Scientist: The target is the tRNA threonylcarbamoyladenosine biosynthesis protein TsaE, from Rhodobacterales, and its sequence is: MCSRSVSLTLSSSDETASLARHIAPLLTAGDVLLLDGPIGAGKSFFARTLILDLLPVPEDIPSPTFTLVQIYDAPDFEIWHCDLYRLSTPYEVQELGIEDAFQDAVCLIEWPDRLGDLTPPDALTLALSLTDMPGERNAVITATDPKWFPLLESLDV
The binder is a minibinder of 91 residues, and the starting design is: YRFVSELIEEIRRMAAGVKSRHKKSVLRRLVVLAGVLFELPEKDAREYAKEIRAIAKAVVAAKNKKELEEIKKEHFRVGKKVWLKRDEVRQ

Backbone model:
């Protein structure tokens, strides 16, 4: 029962996109990514890039900020892109039905602290933050479930 | 407001009646959005309730993914108005 983390410096949005494309092919149904970080840290850009990488035909990837959830049909699973920023209670989150998707979709959750006790223990957390350098981001990738450790090892060098 | 409670019940029945996971998701999100109307001035809440109901009915009637994609645009537009009005009221 061991938490592992990897820290990366992303020098530009191109490197944020490379991270998304590195992770995307490893995802299968039941995988949940928790996208943590402040406004402007690149969470939505990461999610958009990852979704586009998984879709066989490009689609518009609108922000889920005002609709809360956007669902995409990838070949092997649905992708649920969720933004929980506007929600105040776990009951609102339960009303959305997101927890049902944890079992059989790929879920990308922005503002995941709003999940509270609904948070899947086997999720991968990506925490993005800004640095003093323009365009640069720090990424801390954390997991406790061993299914993610090969991914973390691939990033740790 | 009773009209908000009635709207929420109506949309919940629609959500229970559809088989599509995409449609059910939109309808459940509209329930959350309708709940915001309790915090708004009555004039605004009545206007937005009409728009939310119209979106819900369109979701139920939609025949294909293309129609649902067009409904997503209207959902975004109305959602933006409702959420931003709530922000204004809370200031």
């Amino acid at each position: 029962m061991c938490s592992r983390s990897v820290s990366l410096t992303l020098s530009s949005s191109d490197e944020t996109a490379s991270l998304a494309r590195h992770i995307a092919p490893l995802l299968t149904a039941g995988d949940v990514l928790l996208l943590d970080g402040p406004i402007g840290a690149g969470k939505s850009f990461f999610a958009r890039t990852l979704i586009l990488d998984l879709l066989p035909v490009p689609e518009d990837i609108p922000s889920p900020t005002f609709t809360l959830v956007q669902i995409y049909d990838a070949p092997d699973f649905e992708i649920w892109h969720c933004d929980l920023y506007r929600l105040s209670t776990p009951y609102e989150v339960q009303e959305l039905g997101i927890e049902d998707a944890f079992q059989d979709a790929v879920c990308l959750i922005e503002w995941p602290d709003r999940l509270g006790d609904l948070t899947p223990p086997d999720a991968l957390t990506l925490a993005l933050s800004l640095t003093d350098m323009p365009g640069e981001r720090n990424a801390v990738i954390t997991a406790t479930d061993p299914k993610w450790f090969p991914l973390l090892e691939s990033l740790d060098v | 407001y009773r009209f908000v409670s009635e709207l929420i019940e109506e949309i919940r029945r629609m959500a229970a009646g559809v088989k599509s996971r995409h449609k059910k998701s939109v309808l459940r999100r509209l329930v959350v959005l309708a709940g915001v109307l309790f915090e708004l001035p009555e004039k605004d809440a009545r206007e937005y309730a009409k728009e939310i109901r119209a979106i819900a009915k369109a979701v139920v009637a939609a025949k294909n993914k293309k129609e649902l994609e067009e409904i997503k645009k209207e959902h975004f537009r109305v959602g933006k108005k409702v959420w931003l009005k709530r922000d204004e009221v809370r200031q």
Where does it sit?

Colleague: Mostly on helices 2 and 4, with R12 of helix 1 reaching E95 on a target helix. Along helix 2, R21 pairs with the target's E78 and D104, H22 meets I71 and D73, and R28, R29, V31 and V32 lie near E95, L96 and the 67-69 stretch. On helix 4, H75, F76, K80, W83 and L84 cover F66 and its neighbours, while D87 pairs with the target's R86. The structures and every shift in binding are computed, not measured, so whether any of these designs really binds is unknown.

Scientist: The first swap is R29F. What does R29 do beforehand?

Colleague: Its side chain hydrogen-bonds to the backbone of the target's T67 and V69 and lies against L68, V69 and L96. The swap is predicted to improve binding, so R29F becomes the current lead. F29 rests on F66, T67 and L68 instead. The likely reason is that an aromatic ring suits this largely nonpolar patch better than a charge does.

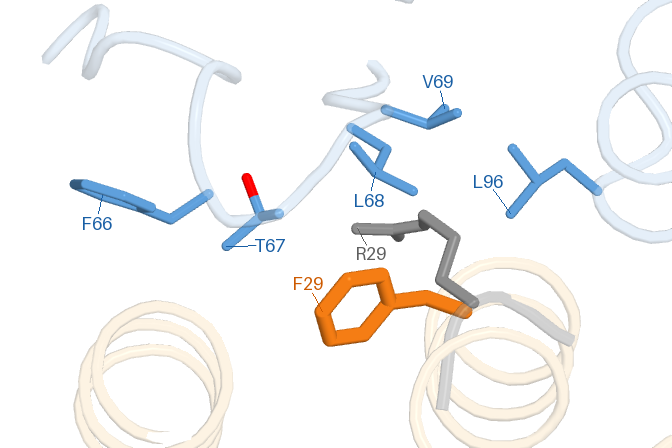
Close-up of R29F near the target's F66, T67, L68, V69 and L96, with the old side chain gray, the new one orange and the target blue. Each close-up shows one of several predicted models, with close polar atoms joined by dashes; only those that persist from model to model count as bonds in the text.

Scientist: Next is R12L/R28K/V31A. All three old residues are near E95, aren't they?

Colleague: Yes. R12 forms a salt bridge with it, R28 lies against E95 and L96, and V31 touches E95. Together the swaps are predicted to impair binding severely, and the current lead stays. L12 and A31 reach nothing steadily, and K28 keeps only L96. Losing the charge pair between R12 and E95 may matter most, but the trio can't be separated here.

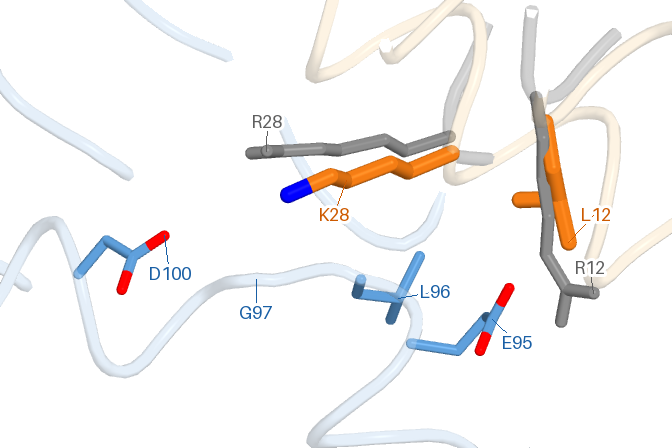
Close-up of R12L and R28K, with the target's E95, L96, G97 and D100.

Scientist: What about R28Q alone, starting from that same R28 contact with E95 and L96?

Colleague: Predicted binding hardly moves, so the swap isn't carried forward. Q28 still rests on L96 but leaves E95, and R21 shifts from E78 toward W80. R28 has no salt bridge with E95 in the model, which may be why its charge can go at little cost.

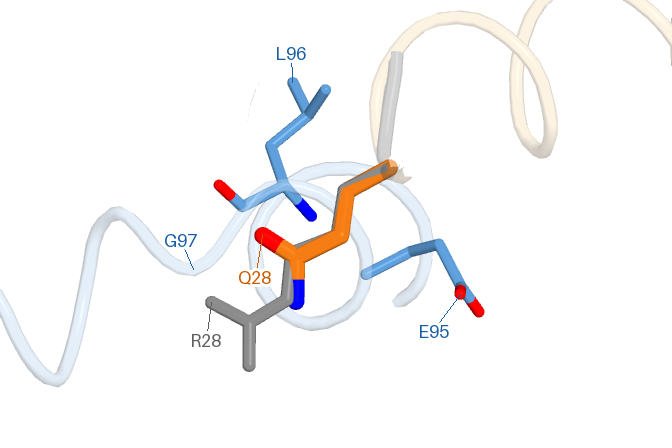
Close-up of R28Q, with the target's E95, L96 and G97.

Scientist: Then F76M, on helix 4. F76 sits against F66 and T67.

Colleague: No real change is predicted, and the current lead stands. M76 keeps T67 and trades F66 for P62. Both side chains are large and nonpolar, which probably explains the tie.

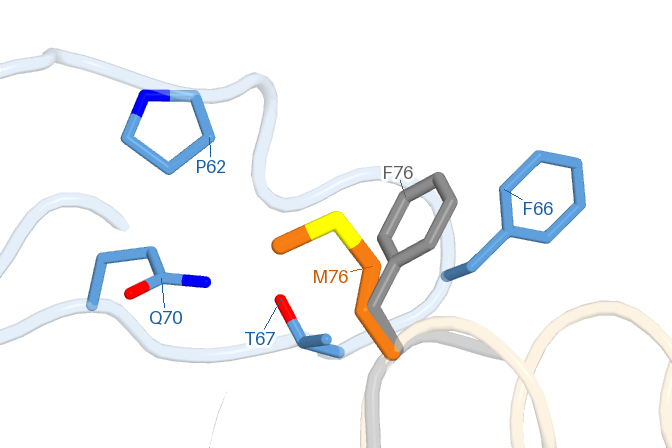
Close-up of F76M, with the target's P62, F66, T67 and Q70.

Scientist: V31A now comes by itself. V31's only partner is E95.

Colleague: This one is also predicted to leave binding about where it was, and it isn't kept. A31 makes only slight contact with E95. A small nonpolar side chain beside an acid probably contributes little, so V31A alone is an unlikely cause of the steep loss in the earlier trio.

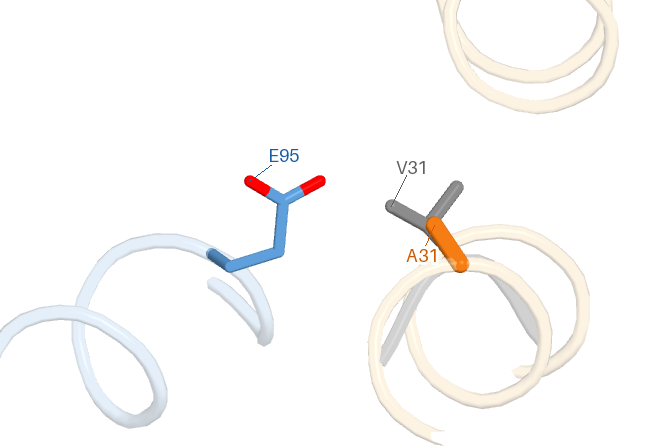
Close-up of V31A beside the target's E95.

Scientist: The next design is R21L/R28I/K72L. What do those residues hold?

Colleague: In the current lead, R21 has a salt bridge with E78, R28 lies on E95 and L96, and K72 just reaches Q70. The combination is predicted to impair binding by a wide margin, so it is dropped. L21 moves onto W80, I28 keeps both of its partners, and L72 touches nothing steadily. H22 also loses its hydrogen bond to D73. Leucine can't replace arginine's charge opposite E78, a plausible cause, though the swaps came together.

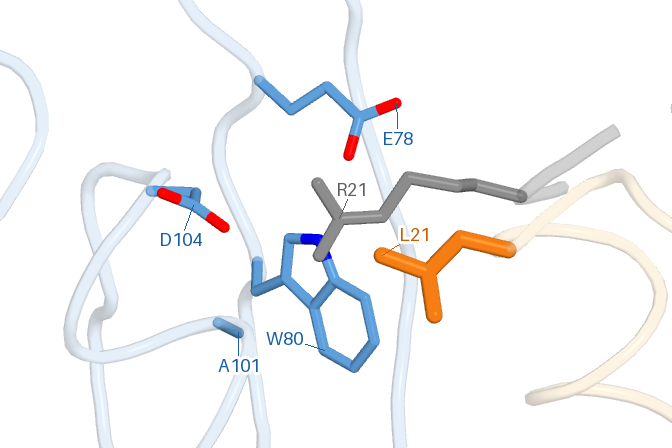
Close-up of R21L, with the target's E78, W80, A101 and D104.

Scientist: R90Y is near the end of helix 4. Does R90 touch much?

Colleague: Only S88, and lightly. Even so, the swap is predicted to impair binding, and the current lead remains. Y90 has no steady contact with the target. Losing so light a touch doesn't really explain the drop.

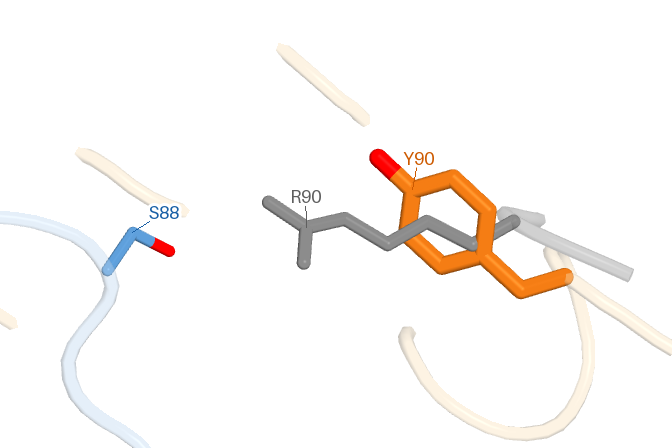
Close-up of R90Y, with the target's S88.

Scientist: And H22K/R28I/H75T?

Colleague: H22 sits on I71 and hydrogen-bonds to D73, R28 lies on E95 and L96, and H75 rests on T67. The design is predicted to impair binding heavily, and it goes no further. K22 stays on I71 and gains a salt bridge with D73, I28 keeps its neighbours, and T75 has only a faint contact with T67. The smaller threonine fills less space there, but the contacts don't account for so large a loss.

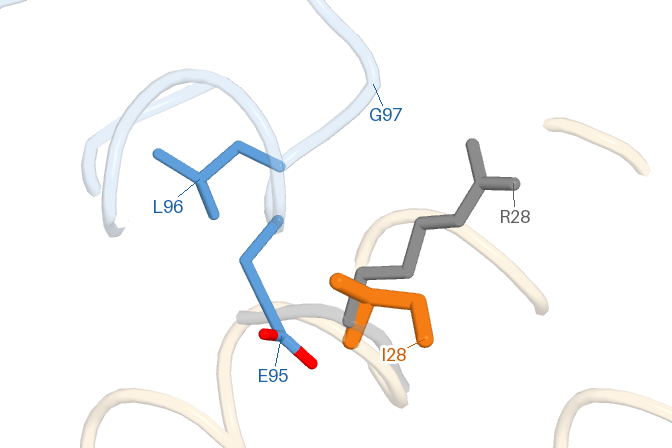
Close-up of R28I, with the target's E95, L96 and G97.

Scientist: Back to position 29 with F29K. F29 currently covers F66, T67 and L68.

Colleague: Here the prediction is a large loss of binding, so F29 stays in the current lead. K29 does hydrogen-bond to the backbone of V69 and touches V69 and L96, but it leaves F66, T67 and L68. A positive charge among nonpolar neighbours is the likely problem, in keeping with the result for R29F.

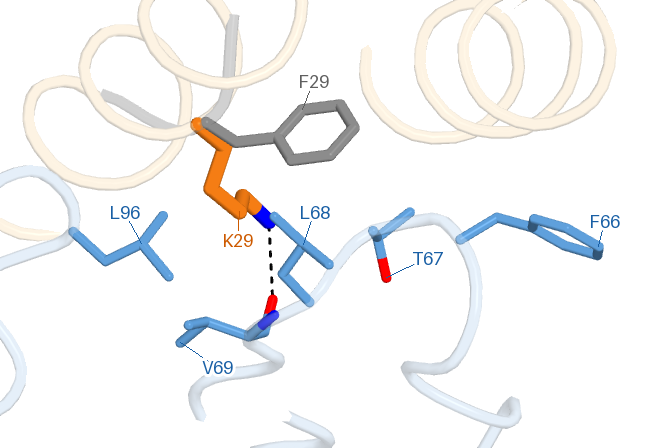
Close-up of F29K, with the target's F66, T67, L68, V69 and L96.

Scientist: Then R28E/L84M/R90I. R28 is on E95 and L96, L84 on F66, and R90 grazes S88.

Colleague: As a set they are predicted to impair binding, and the current lead holds. E28 touches only L96, M84 has a slight contact with F66 and R86, and I90 has none. E28 puts a negative charge near the target's E95, which may hurt, but any of the three could contribute.

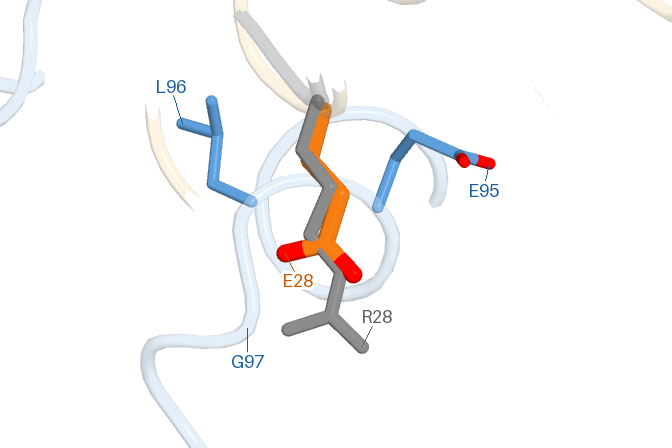
Close-up of R28E, with the target's E95, L96 and G97.

Scientist: What of D87N? D87 has a salt bridge with the target's R86.

Colleague: Binding is predicted to stay level, so the swap is not adopted. N87 only brushes the target's R86. The binder's own R86 also no longer sits close to that like charge, and this relief may offset the lost salt bridge.

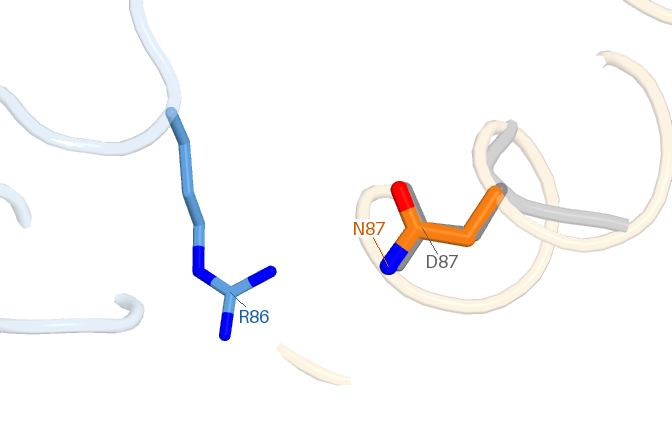
Close-up of D87N beside the target's R86.

Scientist: Now R28Q/F29Q/F38N, with R28 on E95 and L96, and F29 on F66, T67 and L68. Does F38 touch anything?

Colleague: Nothing on the target. The combination is predicted to improve binding, and it becomes the current lead. Q28 rests on L96. Q29 touches T67, V69 and L96, and its side chain hydrogen-bonds to the backbone of V69. R21 returns to W80, while K65 loses its salt bridge with D73. Glutamine at 29 can hydrogen-bond without bringing a charge, which may help. R28Q alone made little difference, but F29Q and F38N are never separated.

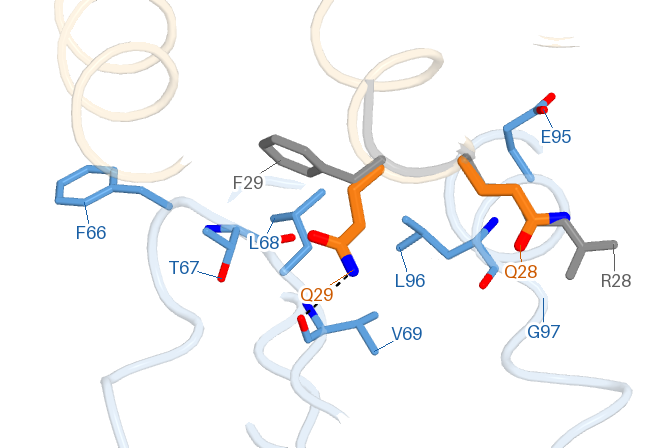
Close-up of R28Q and F29Q, with the target's F66, T67, L68, V69, E95, L96 and G97.

Scientist: G17E is on helix 1. Is G17 anywhere near the target?

Colleague: It has no steady contact, and neither does E17. Binding is predicted to be essentially unchanged, as might be expected away from the interface, and the current lead is kept.

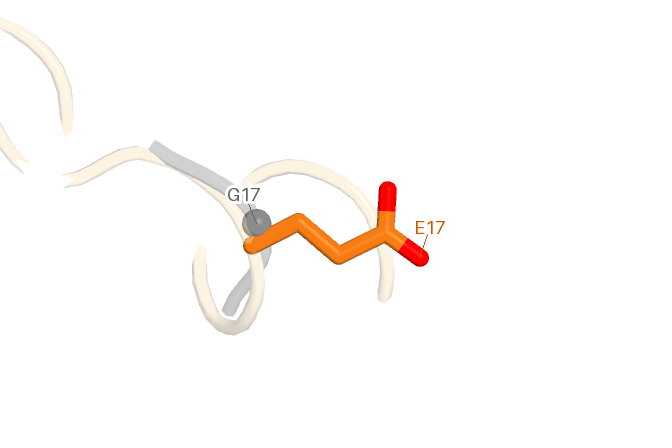
Close-up of G17E, with no target residue close enough to be drawn.

Scientist: Q28E/V32M/R86M changes three contact residues. What do they hold now?

Colleague: Q28 rests on L96, V32 sits among L68, E92, E95 and L96, and the side chain of the binder's R86 hydrogen-bonds to the backbone of the target's R86. The prediction is a severe loss of binding, so the design is set aside. E28 makes only marginal contacts, M32 loses L68 and E95, and M86 touches nothing steadily. W83 also loses its hydrogen bond to the backbone of F66. E28 again brings a negative charge toward E95, one possible cause among three swaps.

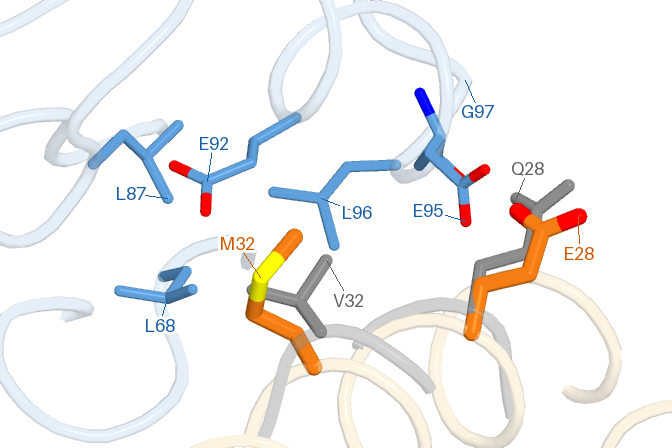
Close-up of Q28E and V32M, with the target's L68, L87, E92, E95, L96 and G97.

Scientist: And Y1P/G17E/E51K? Do any of those touch the target?

Colleague: None does, before or after. Still, the set is predicted to improve binding, and it becomes the current lead. The one contact gained is a hydrogen bond from K72 to Q70, far from an obvious explanation. G17E alone did nothing noticeable, and the other two aren't tested separately, so the cause stays open.

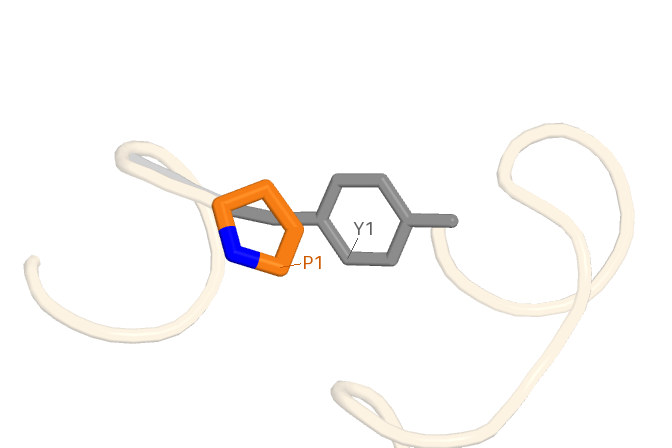
Close-up of Y1P, with no target residue close enough to be drawn.

Scientist: Next, R21E/V32H/K80I. R21 pairs with E78 and D104 and covers W80, V32 sits among L68, E92, E95 and L96, and K80 lies on F66.

Colleague: This is predicted to impair binding drastically, and the current lead stays in place. The model no longer places the binder reliably, so there are no new contacts to trust. E21 would put a negative charge where R21 met two acids, a likely contributor, though the three swaps can't be told apart.

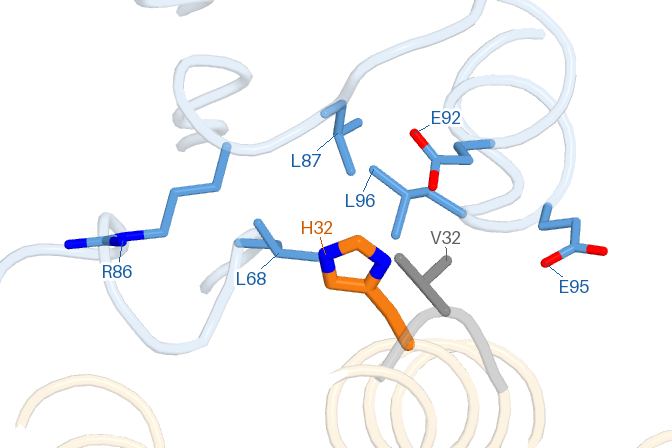
Close-up of V32H, with the target's L68, R86, L87, E92, E95 and L96.

Scientist: So which design comes out best overall?

Colleague: The one carrying Y1P/G17E/R28Q/R29Q/F38N/E51K relative to the start. It is predicted to improve binding greatly over the starting design, with a confidently modelled interface. Its sequence is: PRFVSELIEEIRRMAAEVKSRHKKSVLQQLVVLAGVLNELPEKDAREYAKKIRAIAKAVVAAKNKKELEEIKKEHFRVGKKVWLKRDEVRQ

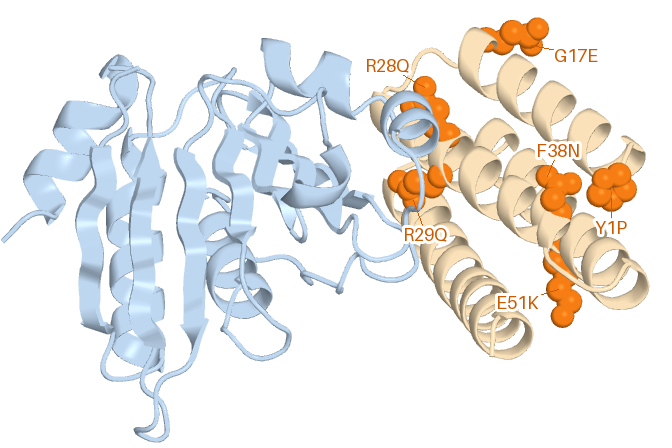
The whole final complex, with the target pale blue, the binder pale orange and the side chains that differ from the start shown as orange spheres.

Scientist: What does this target want from a binder, then?

Colleague: The predictions favor positive charge facing its acids: R21 toward E78 and D104, and R12 toward E95. Every design that removes either arginine falls sharply, though always with other swaps present. Position 29, beside F66 to V69, favors an uncharged side chain. Phenylalanine beats arginine and lysine there, and glutamine arrives in a set that does better still.

Position 28 tolerates glutamine, while glutamate is best avoided near E95, with the caution that it was only tried in company. V32 is best left as a compact nonpolar residue, since methionine and histidine appear only in designs that fall, again alongside other swaps.

On helix 4, F76 needs bulk and a nonpolar surface, which methionine also supplies. W83, on F66, L68 and R86, is never swapped, so keeping it is the cautious choice. R90 is worth keeping too, even though its contacts don't show why. V31 and D87 look more forgiving, since V31A and D87N each leave predicted binding about level.